# A nanobody interface on an Adhaeribacter KTSC domain-containing protein

The surface covered by this nanobody (VHH) consists of several β-strands and the neighbouring helices and loops, with aromatic and aliphatic side chains lying among polar ones. It belongs to a KTSC domain-containing protein from Adhaeribacter, of which the sequence below may be a single domain.

Target sequence: MNLYDFFGNNHQQRASLVWEQGEFLTIRVSGEYSVCLYSMGNFFAEIWYRIVDNQVDFVRGFKSNALLEPYLELVDLSQIIR

Starting binder sequence: QVQLQESGGGLVQAGGSLRLSCAASGNSRDLRAMGWYRQAPGKEREFVAAINIFGNPIYADSVKGRFTISRDNAKNTVYLQMNSLKPEDTAVYYCASYRVRYWGQGTQVTVSS

The predicted pose of the binder on its target:
């Protein structure tokens, strides 16, 4: 699956794909969200969980390494940029 | 299906220590992606600690330096070592899996002054 095919899915479908096919890398906290980062092989995905009720609010996909900036303090990027 | 079982909660005096455990039954991939949250009465649930795929810990500022998260792959268990406990650490502590949105039933931690 590529990123364009991923974007062809609605919010719930994207989360299901990430849970089925993704590999969890790390987590960050952003306001009221726990943001979980996954590798999808050819791109990255984020699931934004509301901390209060653990509901998925939205799911992002991206290829740009620039969007990994919030994770620099949490991981060695050489281990996830391939 | 993954089930999470927290244990190790209890009553402790301020300045004391507790070690929480979270055992996951099911897929071992879920043990690689575990964390802790807590909720005090009348307050919103908050993040406490997590361990990422590389074994690096992530802590909330309020617990940094006092709490330590660790993983024992042989026992399929994630631990939260809580030292120098304060009354404001009183809460129900929940173990969570990041692969899917599973939360345990929680374990009560009560820190008396």
């Amino acid at each position: 699956m590529n990123l364009y095919d991923f974007f062809g899915n609605n919010h719930q479908q994207r989360a299901s794909l990430v849970w089925e096919q993704g590999e969890f890398l790390t987590i960050r906290v952003s306001g009221e969200y726990s943001v979980c980062l996954y590798s999808m092989g050819n791109f990255f995905a984020e699931i934004w969980y509301r901390i209060v009720d653990n509901q998925v609010d939205f799911v992002r996909g991206f290829k740009s390494n620039a969007l990994l900036e919030p994770y620099l303090e949490l991981v060695d990027l050489s281990q996830i940029i391939r | 299906q993954v089930q999470l079982q927290e244990s190790g909660g209890g009553l402790v005096q301020a300045g004391g220590s507790l070690r929480l455990s979270c055992a996951a039954s099911g897929n071992s991939r879920d043990l690689r992606a575990m964390g802790w949250y807590r909720q005090a009465p009348g307050k919103e649930r908050e993040f406490v600690a997590a361990i990422n795929i590389f074994g690096n810990p992530i802590y909330a500022d309020s617990v940094k330096g006092r709490f330590t998260i660790s993983r024992d792959n042989a026992k399929n268990t994630v631990y939260l070592q809580m030292n120098s406990l304060k009354p404001e650490d009183t809460a129900v502590y929940y173990c969570a899996s990041y692969r899917v949105r599973y939360w345990g039933q929680g374990t009560q931690v009560t820190v008396s002054s």

All complexes are modelled, and the binding outcomes drawn from them are predictions rather than measurements. Numbering is sequential along each chain and follows no antibody scheme. Substitutions are always in the binder, and each variant is compared with its parent, the best design at that point.

## Target Phe24 and the C-terminal segment

The predicted effect of A33E+P57A+Y98H is reduced target engagement. In the parent, binder Ala33 in CDR1 rests on target Phe24, and binder Tyr98 in CDR3 lies against target Phe24, Ile27 and Cys36. Binder Pro57 has no consistent partner. The variant cannot be placed reliably, so its contacts are unknown. A carboxylate beside a phenyl ring is a plausible liability, but no single substitution can be blamed.

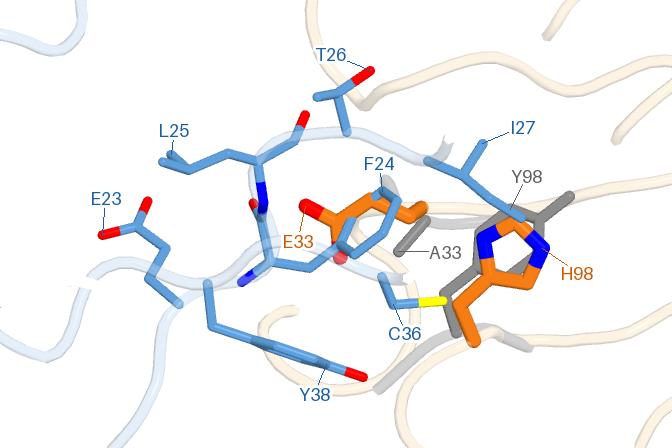
Y98H and A33E laid onto the parent's pose near target Phe24, Ile27 and Cys36, with old side chains gray, new ones orange and target residues blue. Dashes in these pictures mark polar contacts in a single prediction; only those that persist from model to model count as bonds in the text.

The A33E+G55L+P57I variant is expected to bind worse than the parent. It again puts a charge at the position facing target Phe24, and adds branched side chains at binder Gly55 and Pro57, neither of which holds a lasting contact. No dependable binding mode emerges. Because glycine and proline often set loop geometry, a change in CDR2 shape may contribute.

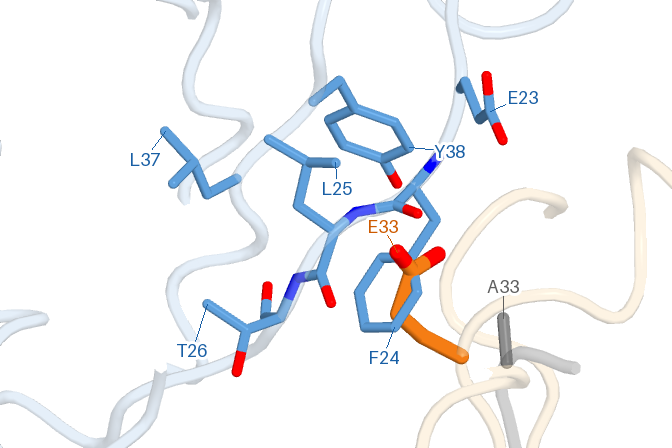
A33E laid onto the parent's pose beside target Glu23, Phe24 and Leu25.

Introducing F54Q decreases predicted affinity. Binder Phe54 in CDR2 lies against target Val75, Gln79 and Ile80, whereas the glutamine variant has no well-defined position on the target. This isolated substitution suggests that the largely hydrophobic C-terminal patch suits a phenyl ring better than a polar amide.

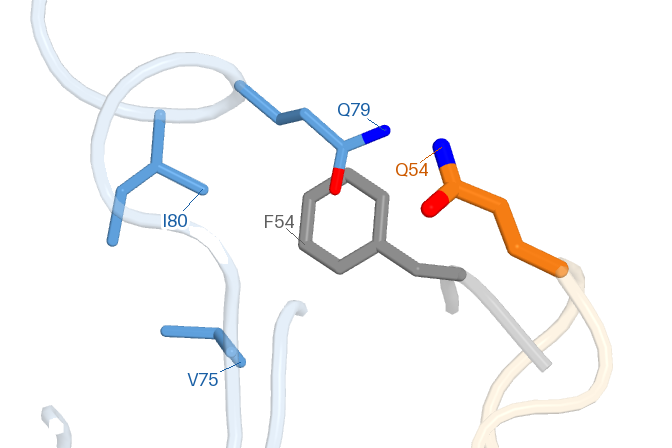
F54Q superimposed on the parent's pose, with target Val75, Gln79 and Ile80.

When Y98H alone is introduced, modelled binding is essentially unchanged, and the parent is kept. Binder His98 still touches target Phe24 but no longer reaches Ile27 or Cys36, and binder Arg101 leaves target Asn54. The backbone at binder position 98 keeps its hydrogen bond to target Tyr38 and adds another to Tyr49, which may offset the lost packing.

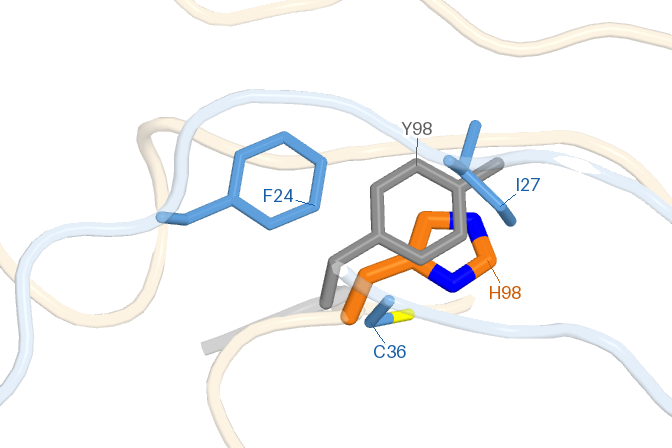
Y98H beside target Phe24, Ile27 and Cys36.

## The CDR2 and CDR3 contact surfaces

For A33M+F54Y+V100E, computed engagement is reduced relative to the parent. The substitutions add bulk opposite target Phe24, a hydroxyl at the C-terminal patch, and a charge where binder Val100 grazes target Trp19. Any of these could be unfavorable, but the modelled complex is too uncertain to distinguish them.

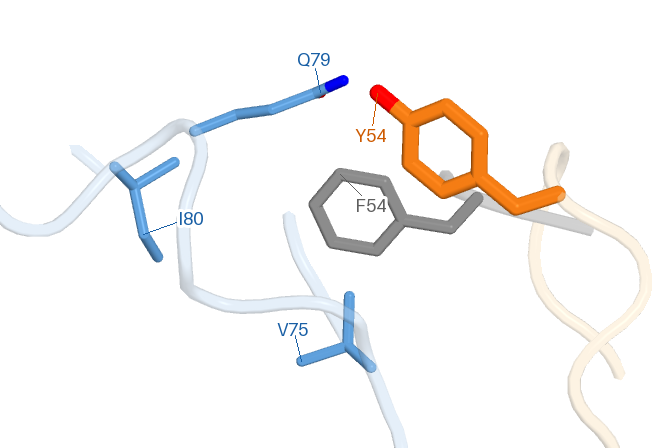
F54Y with target Val75, Gln79 and Ile80.

The F54P+I58L+R101D variant is predicted to bind less well. Proline removes the ring of binder Phe54 and constrains the backbone, leucine reshapes the side chain resting on target Leu74, and aspartate reverses the charge beside target Tyr49 and Asn54. Without a reliable pose, the cause remains unresolved. The starting design is still the parent.

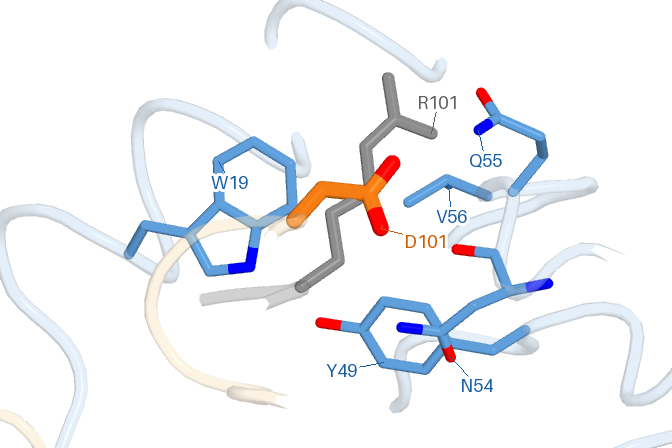
R101D near target Trp19, Tyr49, Asn54 and Gln55.

Introducing I51M+N52I+R101S greatly increases predicted affinity, and this variant becomes the parent. Binder Asn52 hydrogen-bonds to target Thr26 and the Leu74 backbone; its replacement, Ile52, instead makes nonpolar contact with target Thr26 and Val75. At binder position 101, arginine lies along target Tyr49 and Asn54, whereas serine fits against Trp19 and Gln55. Binder Met51, like the isoleucine it replaces, only brushes target Phe24.

Nearby, binder Ile53 gains contact with target Glu23 and Phe24, and binder Phe54 with target Leu25. The salt bridge from binder Arg32 to target Glu23 is lost, as is the contact of binder Glu44 with target Val52. Closer CDR2 packing may outweigh these losses, although the individual substitutions are not separated.

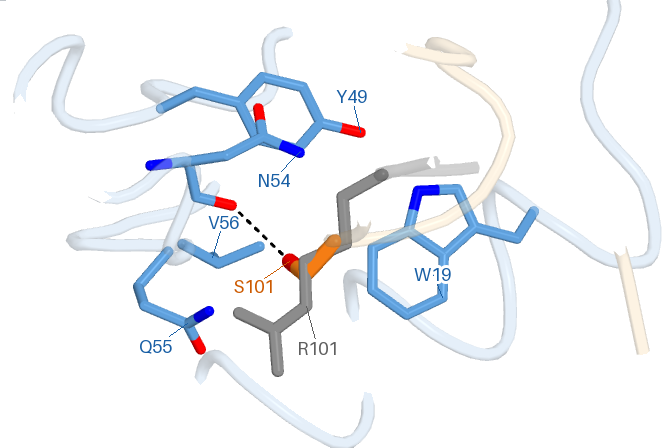
R101S among target Trp19, Tyr49, Asn54 and Gln55.

When F54V+I58Y+S101F is introduced, modelled binding is greatly weakened. Binder Val54 touches target Val75 in place of Leu25, Gln79 and Ile80. Binder Tyr58 trades target Ile27 for Arg28 and Val29, and binder Phe101 trades target Trp19 and Gln55 for Ser34, Tyr49 and Asn54. Binder Ile53 also loses its backbone pairing with target Leu25 and its packing on Glu23 and Phe24. The new contacts, even with the salt bridge restored, apparently fail to compensate for a disturbed CDR2.

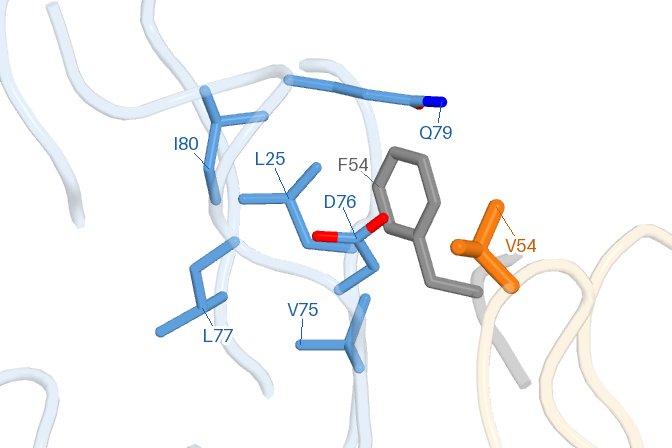
F54V with target Leu25, Val75, Gln79 and Ile80.

The predicted effect of Y98H in the present parent is sharply reduced engagement. Here binder Tyr98 covers target Phe24, Ile27 and Cys36 while its backbone bonds to target Tyr38 and Tyr49; with histidine, no trustworthy pose is obtained. The same substitution is neutral in the starting design, so tolerance appears to depend on the rest of the binder, for reasons the contacts do not reveal.

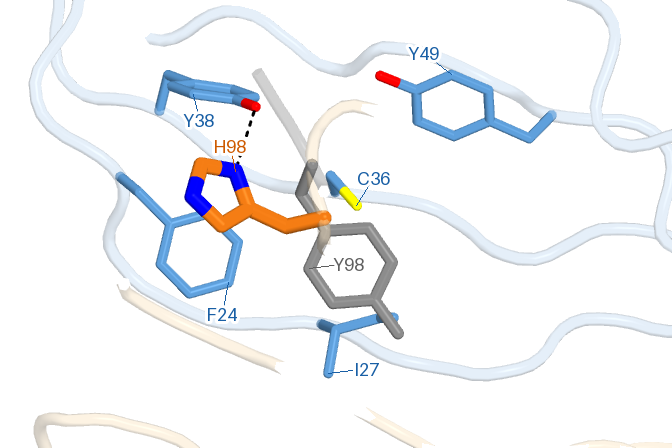
Y98H with target Phe24, Ile27, Cys36, Tyr38 and Tyr49.

## The strands bearing target Tyr49 and Phe24

The V100T variant is predicted to bind better and is carried forward. Binder Val100 only skims target Trp19, Tyr49 and Asn54, whereas Thr100 forms a backbone hydrogen bond to target Tyr49. The backbone of binder Ser101 gains a bond to target Asn54, and binder Arg32 regains its salt bridge, though CDR2 gives up some packing on target Phe24 and Leu25. Since the new hydrogen bonds use the main chain, threonine, similar to valine in size but polar, may help by letting CDR3 settle differently.

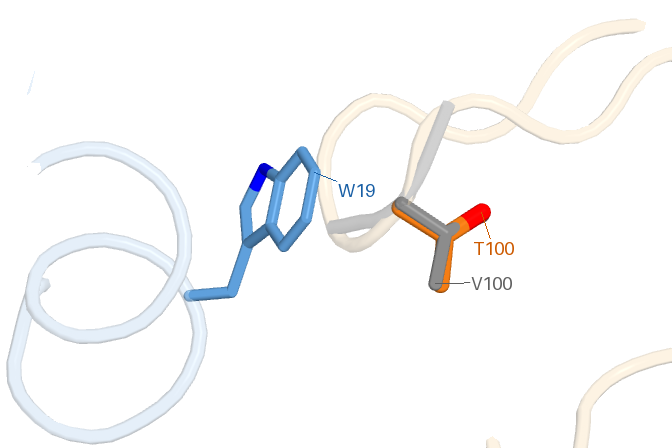
V100T beside target Trp19.

Introducing A33E+M51I+I52N greatly decreases computed affinity. Binder Asn52 recovers its hydrogen bonds to target Thr26 and Leu74, binder Glu33 sits on target Phe24, and binder position 51 remains marginal. Contacts from binder Ile53 to target Glu23 and from binder Ile58 to target Ile27 disappear, along with the bond between binder Thr100 and target Tyr49. The cost of stripping water from the new polar groups may exceed what their hydrogen bonds return.

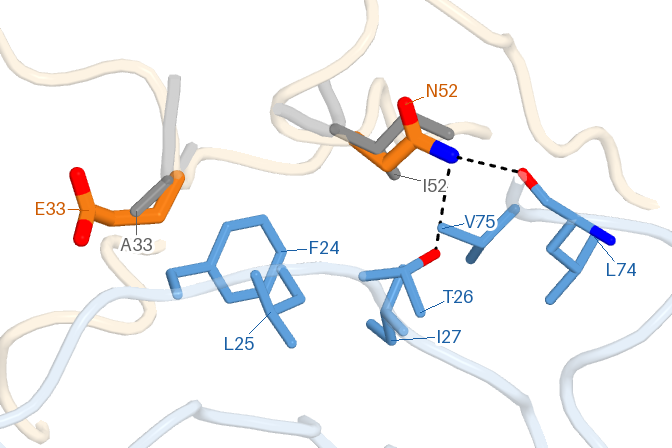
I52N and A33E near target Phe24, Thr26, Leu74 and Val75.

When A33P+T100N+S101N is introduced, predicted binding is weakened. Binder Asn101 keeps the interactions of serine and adds packing on target Tyr49 and Asn54 and a hydrogen bond to Gln55. However, binder Pro33 no longer holds target Phe24, which binder Met34 now touches. Binder positions 98 and 100 lose their backbone bonds to target Tyr49, and binder Trp103 loses its bond to target Asp53. A local gain thus seems to be outweighed by losses around it.

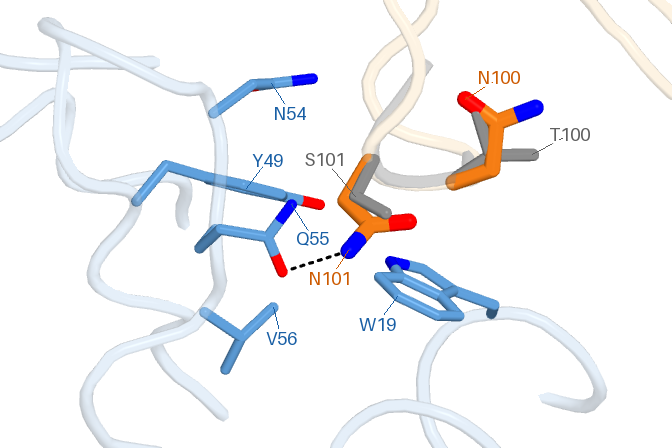
S101N and T100N with target Trp19, Tyr49, Asn54 and Gln55.

## The base of CDR3 and neighbouring loops

For R32H+S97Y+S101L, modelled engagement is far below that of the parent. Binder His32 lacks the salt bridge to target Glu23, and binder Tyr97 finds no stable partner despite its size. Binder Leu101 lies on target Tyr49 and Asn54, giving up Trp19 and the backbone bond to Asn54. Backbone bonds from binder Thr100 and Tyr102 also vanish, suggesting that added bulk displaces the CDR3 main chain.

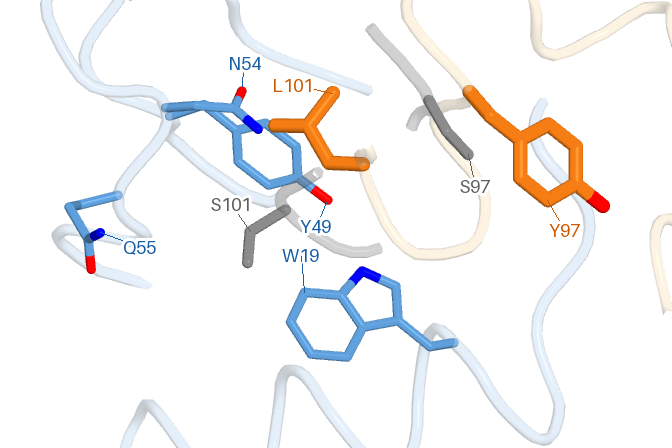
S101L and S97Y near target Trp19, Tyr49 and Asn54.

The Y102G variant is expected to bind better and becomes the parent. Binder Tyr102 engages target Asn54 through its backbone alone; glycine keeps that bond and also pairs with the main chain of the same residue. Binder Ser101 gives up its bond to target Asn54 but regains Gln55, and binder Trp103 shifts its hydrogen bonding from the backbone of target Asp53 to that of target Ile51 and Val52. The small size and flexibility of glycine probably allow the chains to align more closely.

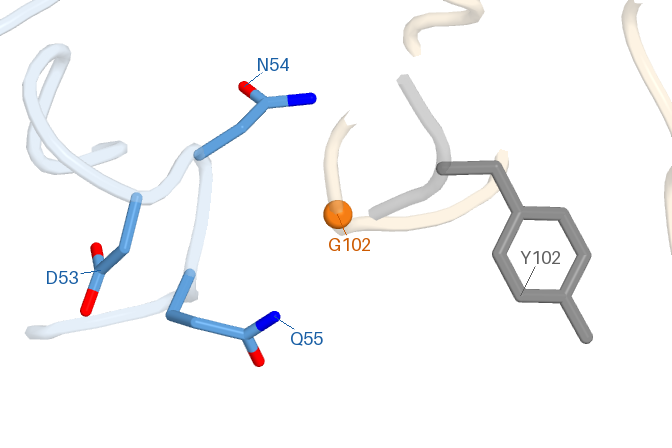
Y102G beside target Asp53, Asn54 and Gln55.

Introducing S97G decreases predicted affinity. Binder Ser97 makes only glancing contact with target Tyr49, and glycine makes none that persists, while binder Arg99 and Trp103 gain packing on target Trp19 and Ile51, respectively. These contacts do not explain the decline; serine may help maintain the shape of the loop.

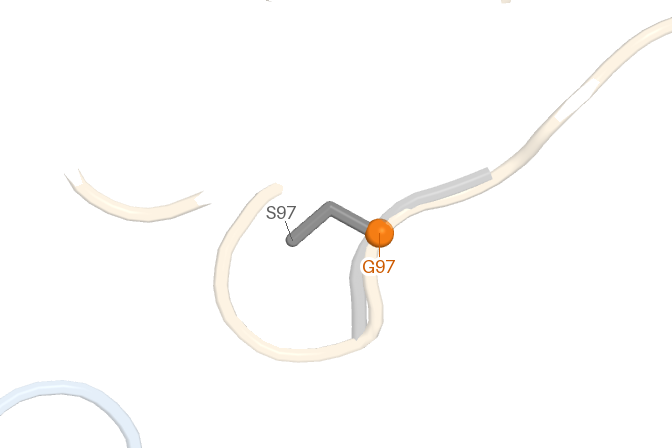
S97G, with no target residue near enough to be drawn.

When A33E+I52N+G102Y is introduced, computed binding is much weaker. Binder Glu33 again meets target Phe24, and binder Asn52 bonds to the backbone of target Leu74 while still touching Thr26 and Val75. Binder Tyr102 scarcely reaches target Asn54, losing the hydrogen bonds made by glycine. Binder Thr100, Ser101 and Trp103 also lose interactions with target Tyr49, Trp19 and Ile51, respectively. Both the polar substitutions and a loosened CDR3 may contribute.

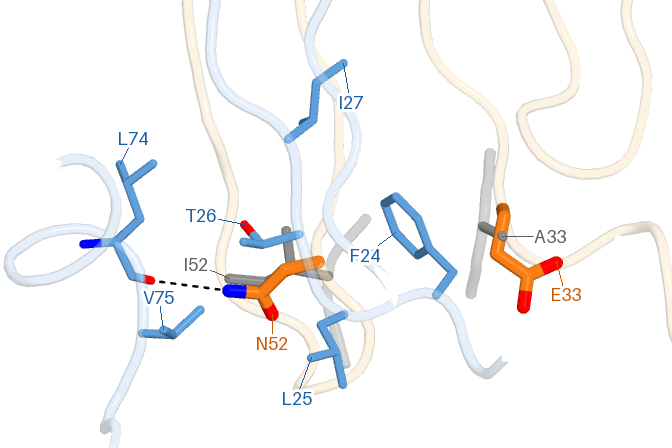
I52N and A33E with target Phe24, Thr26, Leu74 and Val75.

The predicted effect of S97R is a large reduction in engagement. A small binder side chain at the fringe of target Tyr49 becomes long and charged, and the complex can no longer be modelled with confidence. Together with the glycine and tyrosine variants, this suggests a position with little room that also needs more backbone restraint than glycine provides.

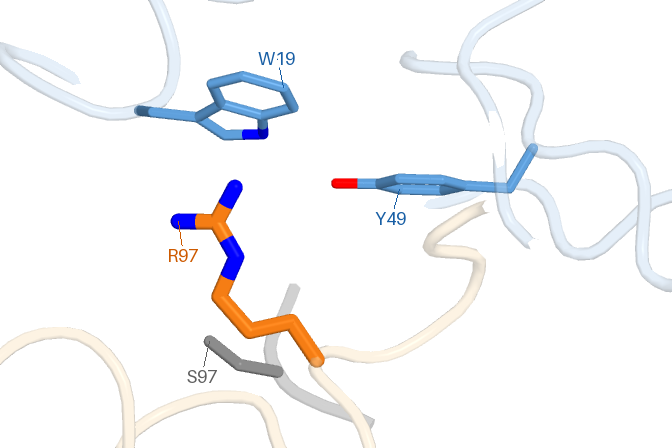
S97R laid onto the parent's pose near target Trp19 and Tyr49.

## The interface as a whole

The best design carries I51M+N52I+V100T+R101S+Y102G. It is predicted to bind far better than the starting nanobody, and its interface is modelled with confidence.

Final binder sequence: QVQLQESGGGLVQAGGSLRLSCAASGNSRDLRAMGWYRQAPGKEREFVAAMIIFGNPIYADSVKGRFTISRDNAKNTVYLQMNSLKPEDTAVYYCASYRTSGWGQGTQVTVSS

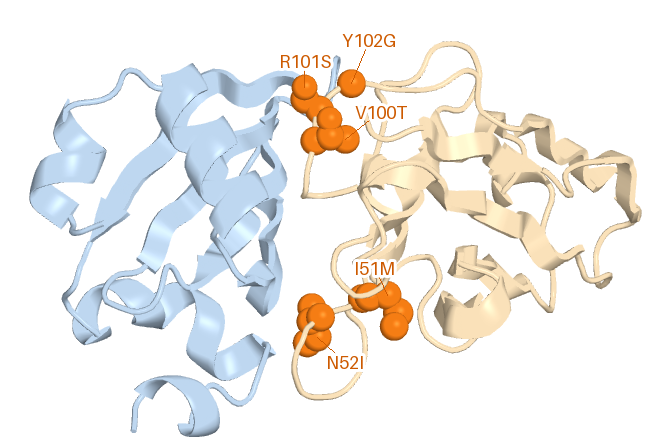
The final complex, with the target pale blue, the binder pale orange and side chains that differ from the start shown as orange spheres.

Along target Phe24 to Ile27 and the C-terminal patch, the predictions favor hydrophobic partners. These are a small Ala33 and an aromatic Tyr98 on target Phe24, Ile52 on target Thr26 and Val75, Phe54 on target Gln79 and Ile80, and Ile58 on target Ile27 and Leu74. Of these binder positions, only 54 and 98 are tested in isolation. Binder Ile53 adds backbone pairing with target Leu25, and the unchanged framework residues Tyr37, Arg45 and Phe47 together cover target Val29, Ser34 and Ile51.

Around target Trp19, Tyr49 and Asn54, the predictions favor small CDR3 residues that let the main chain form hydrogen bonds. Single substitutions support binder Ser97, Thr100 and Gly102, while support for Ser101 comes from combined changes. The predictions disfavor glutamine at binder position 54, glycine or arginine at 97 and, depending on the background, histidine at 98. With less certain attribution, they also argue against glutamate at 33, a return to asparagine at 52, and bulky side chains at 101.